A nanobody against Hsp15 (HslR), mutation by mutation

The target is the ribosome-associated heat shock protein Hsp15, HslR, from Maricaulaceae; the sequence shown may be one domain of it.

Target: MSDDAKDNAGVRIDIWLFRARFAKSRAVAAERIASGRIRLERQGQINPVRKPAQTVQPGDFLTLPLKSGPLRIEICALGTRRGPAAEAMALYRVVDIAGP

Starting nanobody, numbered sequentially along the chain: QVQLQESGGGLVQAGGSLRLSCAASGITSDMEYVAWYRQTPGKQRERIAIIEDEDNMDYVDSVKGRFTISRDDAKNTMYLQMNSLIPEDTAVYYCNLNIDPDDDDDMFWGRGTQVTVSS

Structure prediction before any mutation:
């Protein structure tokens, strides 16, 4: 018996970054993940993410290393596709914005 | 380097209107999508409007029907028309620009413009 059914609330981070428009392809997402600069916070634990297959779920926080500076977001939904910008931006909430 | 400049904020009486502008400079590619956020003291910024194109816009319920987001790609400028203002709309308003320079998606923020709605 597999625990995969209990973990179906998640999606691979490379797919999620693509759906949320943080990468324009899964290949770009995979490159960004492989750099080891994305942080995943879950249940108070903050760890680097290095594997594109790492799953994410609603309630996780990601810190994304954008060229303009780190962006911290909370995952609100997993999505089903890479849709229009409004659909993509509904998948997360921006938190702790570091302003100019 | 990308810079965003908001303008058009200020003091207005309830029921009034303001038009916010956000001009982008230093960009080398088209604006992918643009958004307006607002923030009151002690709270996180709230996204209130987003536009990718005329068929792909969204608003939070509290401003729907009163605010209109638009963009002018020839001028690299986005706008927020704010009608029927109420005191609860008092906040610092920030523009947010999302572009894909050099094959990397990136997100930029303006410095904010204060809107104050008196009763």
């Amino acid at each position: 018996m597999s625990d995969d059914a209990k973990d179906n609330a998640g999606v691979r981070i490379d797919i999620w970054l693509f759906r949320a428009r943080f990468a324009k392809s899964r290949a770009v997402a995979a490159e960004r993940i492989a750099s080891g600069r994305i942080r995943l916070e879950r249940q108070g634990q903050i760890n680097p993410v290095r594997k594109p297959a790492q799953t994410v779920q609603p309630g996780d926080f990601l810190t994304l290393p954008l060229k303009s500076g780190p962006l911290r977001i909370e995952i609100c939904a997993l999505g089903t596709r890479r849709g229009p910008a409004a659909e993509a931006m509904a998948l997360y909430r921006v938190v702790d914005i570091a302003g100019p | 380097q990308v810079q965003l400049q908001e303008s058009g904020g200020g003091l207005v009486q309830a029921g009034g209107s303001l038009r916010l502008s956000c001009a982008a400079s230093g960009i080398t590619s088209d604006m992918e999508y643009v958004a307006w956020y607002r923030q009151t003291p002690g709270k996180q910024r709230e996204r209130i409007a987003i536009i990718e194109d005329e068929d792909n816009m969204d608003y939070v319920d509290s401003v729907k029907g009163r605010f209109t987001i638009s963009r002018d790609d020839a001028k690299n400028t986005m706008y927020l028309q704010m009608n029927s203002l109420i005191p609860e709309d008092t906040a610092v308003y920030y523009c947010n620009l999302n572009i894909d320079p050099d094959d990397d998606d990136d997100m930029f923020w303006g410095r904010g413009t204060q809107v104050t709605v008196s009763s």

Every structure here is a computed model, and every statement about binding is a computational prediction, not a measurement.

1. Trial 1 makes the mutation Glu52Asn in CDR2 of the starting design, which is the first parent. Glu52 forms a salt bridge with target Arg21, hydrogen-bonds to the backbone of target Ala85 and packs against that alanine. Predicted binding is far weaker, and the parent stands. The model no longer settles on a dependable placement for Asn52, so no new contacts can be read. The likely reason is charge: asparagine is neutral and cannot replace the salt bridge to Arg21.

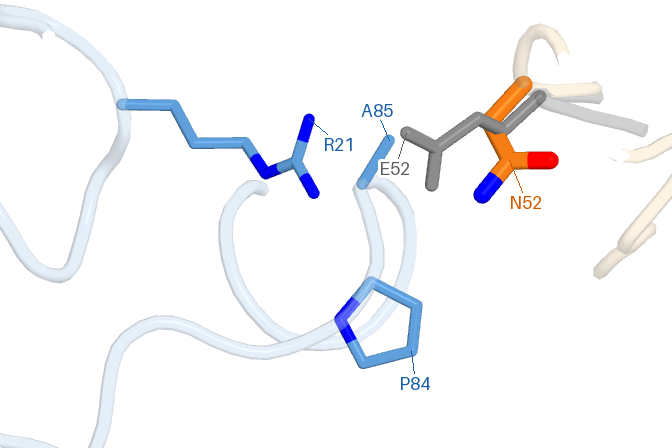
Glu52Asn laid onto the earlier design's pose, with the old side chain gray, the new one orange and target residues Arg21, Pro84 and Ala85 blue. Dashes in these pictures mark polar contacts in a single prediction; some don't hold up in repeat predictions, and the text doesn't count them.

2. Trial 2 turns to CDR3 with Asp100Phe. In the parent, Asp100 packs against target Lys24 and forms a salt bridge with it. The variant scores below the parent, which is kept. Phe100 makes only glancing contact with target Arg21, Phe22 and Lys24. Elsewhere, binder Gln44 trades its contacts with target Val95 and Asp96 for a hydrogen bond to Arg93, Asn56 loses its packing on Pro84, and Asp105 gains packing on Arg32. A plausible reading is that a charge pair is given up without firm packing in return.

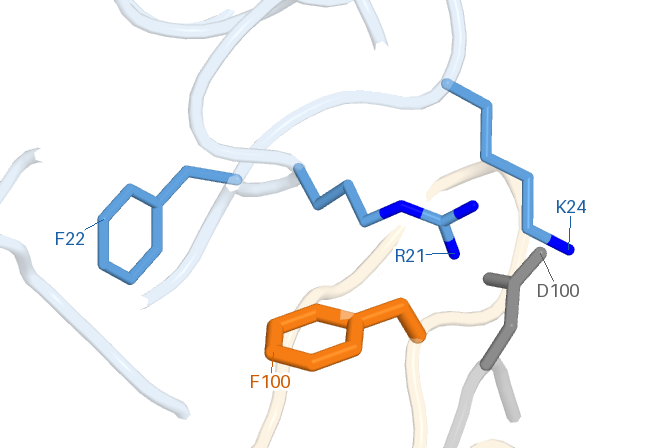
Asp100Phe, shown with target residues Arg21, Phe22 and Lys24.

3. Trial 3 makes Tyr33Gly in CDR1. Tyr33 packs on target Ala85 and Met89. In silico, the variant underperforms the parent by a wide margin, and the mutation is dropped. Gly33 has no reliably modelled position at the interface. Glycine has no side chain with which to cover Ala85 and Met89, which probably accounts for much of the loss.

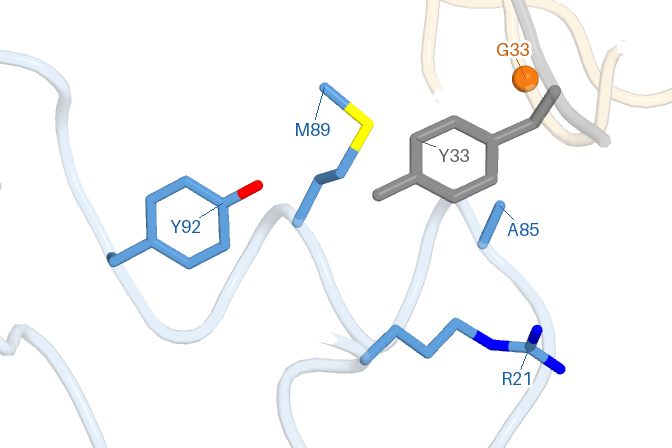
Tyr33Gly, shown with target residues Arg21, Ala85, Met89 and Tyr92.

4. Trial 4 makes Asp102Leu in CDR3. Asp102 has no lasting contact with the target in the parent. Predicted binding is weaker, and the parent is unchanged. This is despite a set of new contacts: Leu102 packs on target Leu17, Phe22 and Arg32, and its backbone hydrogen-bonds to the Phe22 backbone and to Arg32. Tyr33, Asp100 and Pro101 also gain contacts. Against that, Arg47 loses its hydrogen bond to the Met89 backbone, Asp104 its salt bridge with Lys67, and Phe108 its packing on Ser68. These losses may outweigh the gains, though the contacts alone do not settle it.

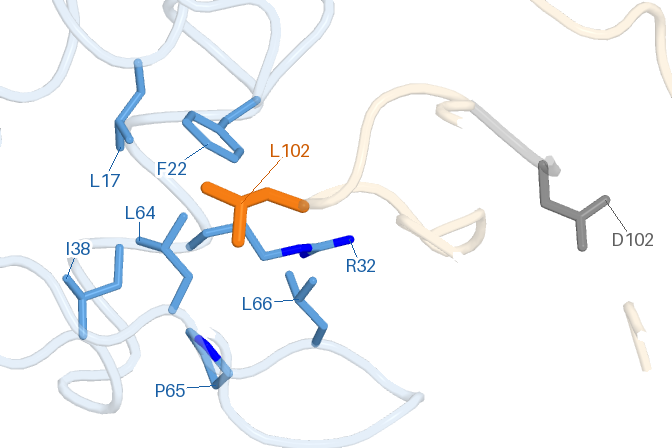
Asp102Leu, with the old binder laid onto the new pose, shown with target residues Leu17, Phe22, Arg32, Ile38, Leu64, Pro65 and Leu66.

5. Trial 5 returns to CDR1 with Tyr33Thr, again replacing the tyrosine that packs on target Ala85 and Met89. The variant scores below the parent, which remains in place. Thr33 still packs on Ala85 but no longer on Met89. Gln44 moves to target Arg93, losing its hydrogen bond to the Asp96 backbone, while Asn56 loses Pro84 and Asp106 its packing on Ser68. Threonine is probably too small to cover the surface that the tyrosine ring covers.

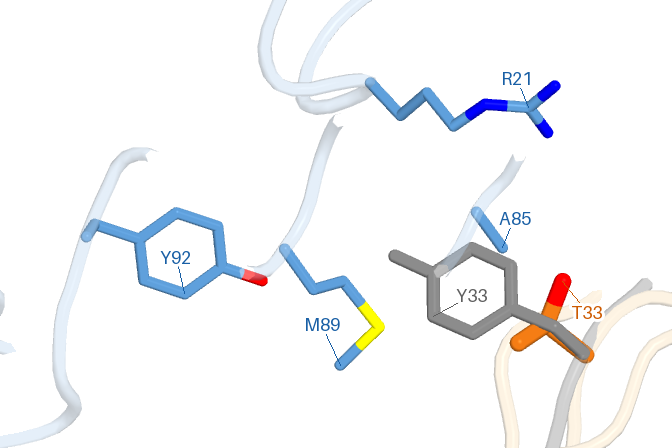
Tyr33Thr, shown with target residues Arg21, Ala85, Met89 and Tyr92.

6. Trial 6 combines Glu52Tyr/Asp105Leu. Glu52 holds the salt bridge to target Arg21 and the contacts with Ala85; Asp105, in CDR3, packs on target Phe22. The pair is predicted to bind more weakly than the parent, and neither mutation is carried forward. Tyr52 packs on Ala85 and Ala86, while Leu105 keeps the packing on Phe22. Losses elsewhere include the salt bridge between Asp100 and Lys24. Tyrosine cannot supply the negative charge facing Arg21, a likely contributor, but the trial does not separate the two mutations.

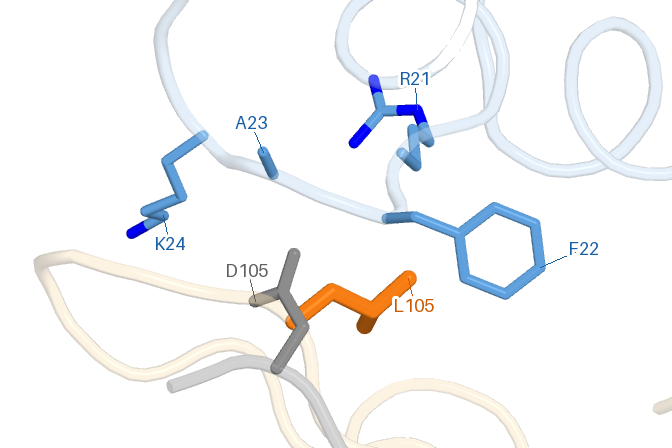
Asp105Leu from this pair, shown with target residues Arg21, Phe22, Ala23 and Lys24.

7. Trial 7 pairs Asp106Val/Phe108Asp near the end of CDR3. Asp106 hydrogen-bonds to the backbones of target Lys67 and Ser68 and to Ser68 itself, and packs on both; Phe108 packs on Ser68. The double variant falls far below the parent in silico, so the parent stays. Neither new residue has a trustworthy modelled position. Valine's side chain cannot form hydrogen bonds, and aspartate removes an aromatic surface, but how the loss divides between them is unknown.

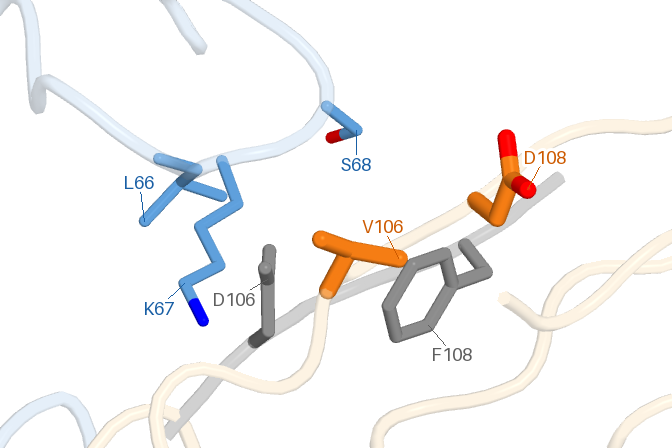
Asp106Val/Phe108Asp, shown with target residues Leu66, Lys67 and Ser68.

8. Trial 8 makes Phe108Gly on its own, replacing the phenylalanine that packs on target Ser68. Predicted binding is weaker, and the parent is retained. Gly108 has no lasting contact with the target, and the hydrogen bonds from Gln44 to the Asp96 backbone and from Arg47 to the Met89 backbone disappear, as does the salt bridge between Asp100 and Lys24. Loss of side-chain bulk is the simplest explanation.

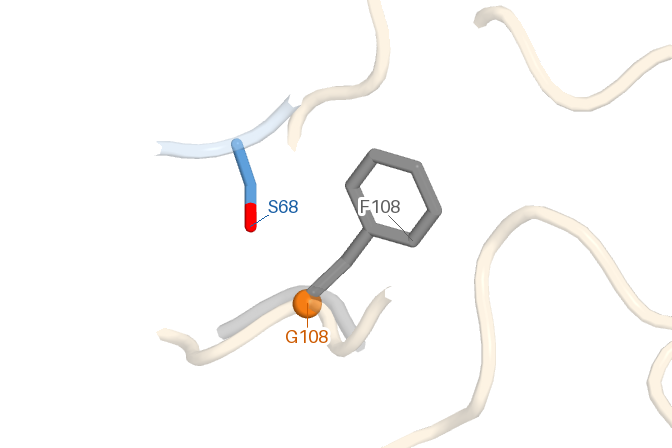
Phe108Gly, shown with target residue Ser68.

9. Trial 9 makes Pro101Ile in CDR3. Pro101 only grazes target Lys67. The variant outperforms the parent in silico, so Ile101 is carried forward in a new parent. Ile101 itself touches Lys67 no more firmly than proline did. The visible changes are nearby: Glu32 switches its salt bridge from Arg21 to Lys24, and Asp105 gains packing and a salt bridge with Lys24. The added charge pairing may help, but the contacts do not show how isoleucine brings it about.

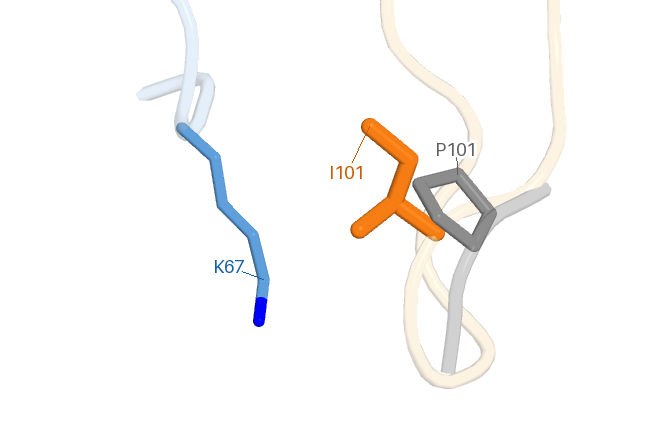
Pro101Ile, shown with target residue Lys67.

10. Trial 10 makes Phe108Leu on the Ile101 parent, where Phe108 again packs on target Ser68. The predicted score is essentially level with the parent's, and the mutation is not adopted. Leu108 has only slight contact with Ser68, Asp106 loses its hydrogen bond to the Lys67 backbone, and Tyr33 gains packing on Arg21. Leucine remains sizeable and nonpolar, which may be why it is tolerated where glycine is not.

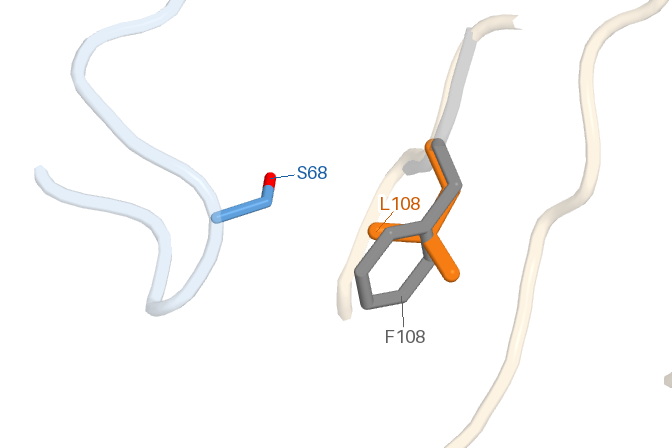
Phe108Leu, shown with target residue Ser68.

11. Trial 11 repeats Glu52Asn, now alongside Ile101. Glu52 still has its salt bridge to target Arg21 and its hydrogen bond and packing at Ala85. The variant again scores far below its parent, which is kept. As before, Asn52 cannot be placed with confidence. The repeat is consistent with a need for negative charge opposite Arg21.

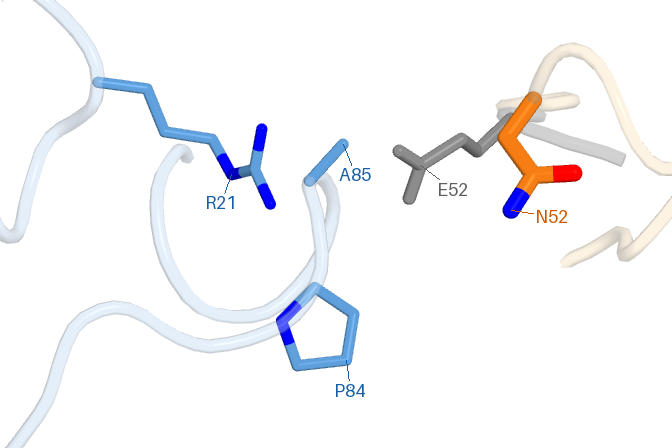
Glu52Asn on the Ile101 parent, shown with target residues Arg21, Pro84 and Ala85.

12. Trial 12 makes Asp58Leu in CDR2. In this parent, Asp58 has a marginal contact with target Ala86. Predicted binding is weaker, and Asp58 stays. Leu58 has the same marginal contact, while Tyr33 gains packing on Arg21. Nothing in these contacts explains the drop.

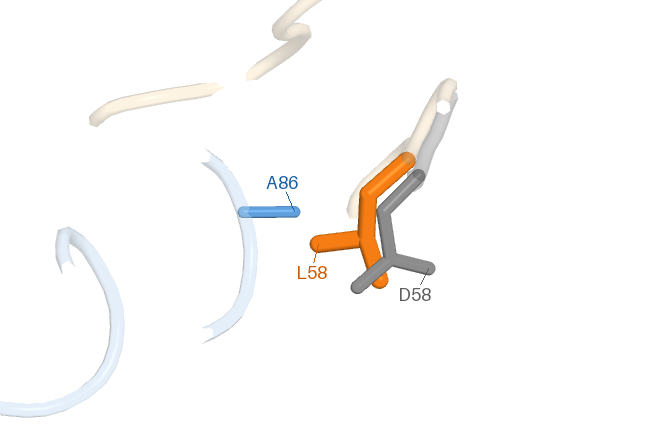
Asp58Leu, shown with target residue Ala86.

13. Trial 13 makes Asp104Leu in CDR3. In the current parent, Asp104 packs on target Arg32 and forms a salt bridge with it. The variant comes out roughly equal to the parent and is not carried forward. Leu104 packs on Ala23, Val28 and Arg32. Nonpolar packing appears to compensate for the lost charge pair.

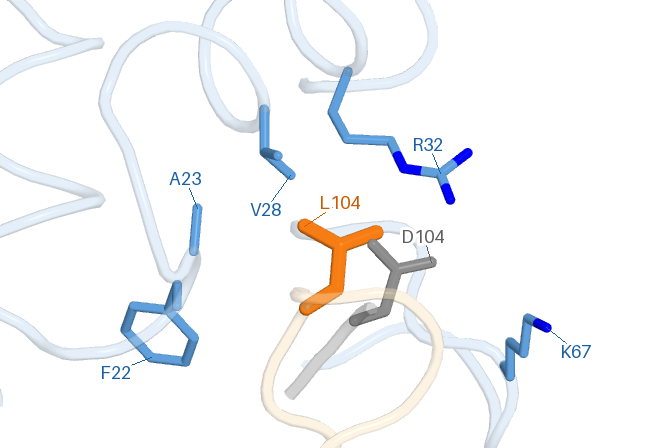
Asp104Leu, shown with target residues Phe22, Ala23, Val28, Arg32 and Lys67.

14. Trial 14 repeats Tyr33Gly on the Ile101 parent, removing the side chain that packs on target Ala85 and Met89. Predicted binding is again far weaker, and Tyr33 is kept. Gly33 has no dependable placement. The missing side chain remains the likely cause.

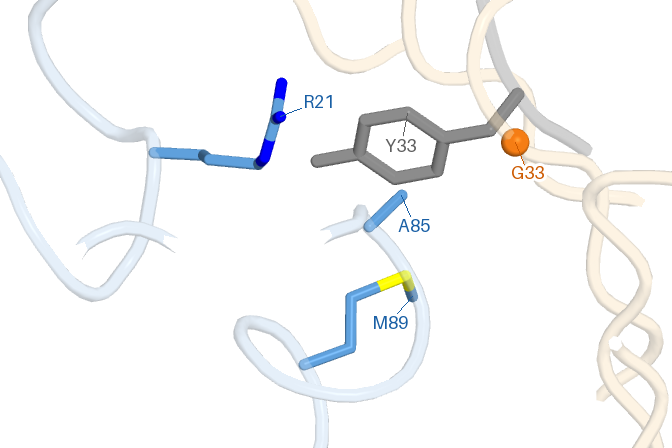
Tyr33Gly on the Ile101 parent, shown with target residues Arg21, Ala85 and Met89.

15. Trial 15 combines Asp100Phe/Asp104Leu. In this parent, Asp100 packs on target Lys24 without a salt bridge, while Asp104 packs on and pairs with Arg32. The double variant scores above the parent, and both mutations are carried forward with Ile101. Phe100 now packs on Arg21, Ala23 and Lys24, and Leu104 on Ala23, Val28 and Arg32. Asp103 gains packing on Lys24 and Val28 and a backbone-to-backbone hydrogen bond with Lys24, although Glu32 and Asp105 lose their salt bridges with Lys24. The broader nonpolar packing probably helps. Since Asp104Leu alone is neutral and Asp100Phe alone is untested beside Ile101, the gain belongs to the pair.

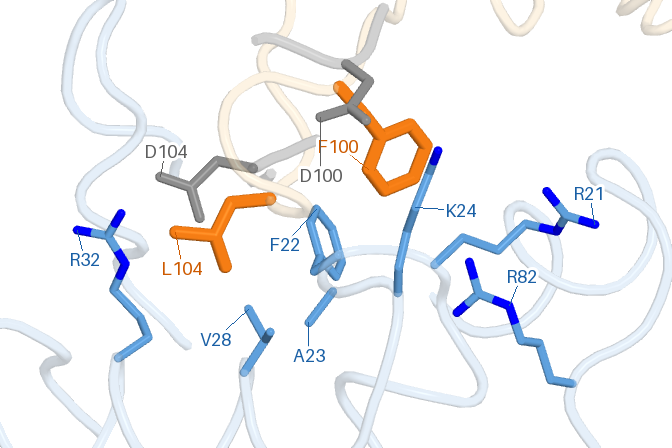
Asp100Phe/Asp104Leu, shown with target residues Arg21, Phe22, Ala23, Lys24, Val28, Arg32 and Arg82.

16. Trial 16 makes Asp105Leu on this newest parent. Asp105 packs on target Phe22 and shares a backbone-to-backbone hydrogen bond with it. The variant is predicted to bind more strongly than the parent, and Leu105 is carried forward. Both contacts with Phe22 persist. Gln39 gains a hydrogen bond to Asp96, while Arg45 and Trp109 lose packing on Ile97. A nonpolar side chain probably suits Phe22 better than a charged one, particularly now that Asp105 has no salt bridge to lose.

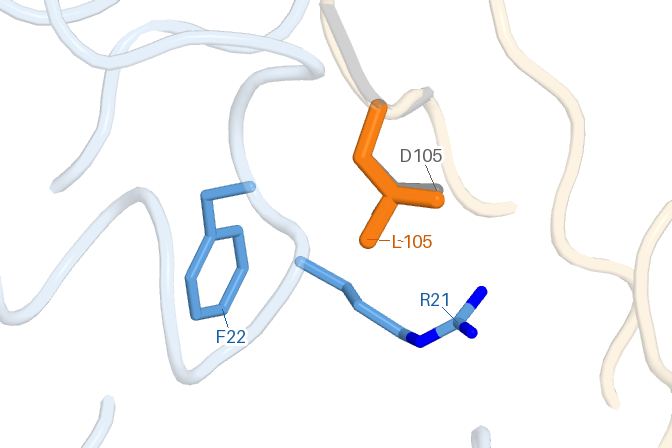
Asp105Leu, shown with target residues Arg21 and Phe22.

The best design overall is the product of this last trial. It carries Asp100Phe, Pro101Ile, Asp104Leu and Asp105Leu, and its predicted binding is far stronger than the starting design's, with a confidently modelled interface.

Final nanobody: QVQLQESGGGLVQAGGSLRLSCAASGITSDMEYVAWYRQTPGKQRERIAIIEDEDNMDYVDSVKGRFTISRDDAKNTMYLQMNSLIPEDTAVYYCNLNIFIDDLLDMFWGRGTQVTVSS

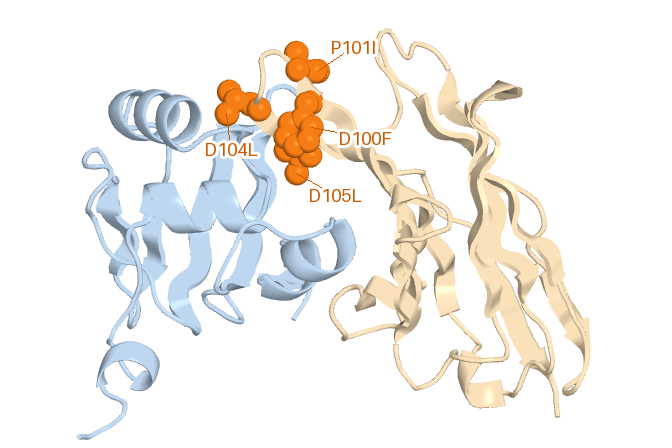
The whole final complex, with the target pale blue, the binder pale orange and the side chains that differ from the start shown as orange spheres.

What the predictions favor against this target is a nanobody that keeps two anchors and presents a largely nonpolar CDR3 tip. At position 33, they favor tyrosine, whose ring covers Ala85 and Met89; threonine is weaker and glycine far weaker. At position 52, they favor glutamate, which pairs with Arg21 and holds Ala85. Asparagine fares badly twice, and tyrosine also does poorly, though only in a pair.

In CDR3, they favor phenylalanine at 100 together with leucine at 104, against the patch formed by Arg21, Ala23, Lys24, Val28 and Arg32. Phenylalanine at 100 is unfavorable by itself in the starting design. Isoleucine at 101 helps for reasons the contacts leave unclear. Leucine at 105 suits Phe22 in the final setting, but its separate effect in the earlier losing pair is unknown. Position 108 needs nonpolar bulk: phenylalanine and leucine score alike, and glycine loses. Keeping Asp106, with its hydrogen bonds around Ser68, is sensible, but its importance has not been isolated.

The patterns to avoid are shrinking the side chain at 33, removing the charge at 52 and assuming that any added leucine helps: at positions 58 and 102, leucine weakens predicted binding.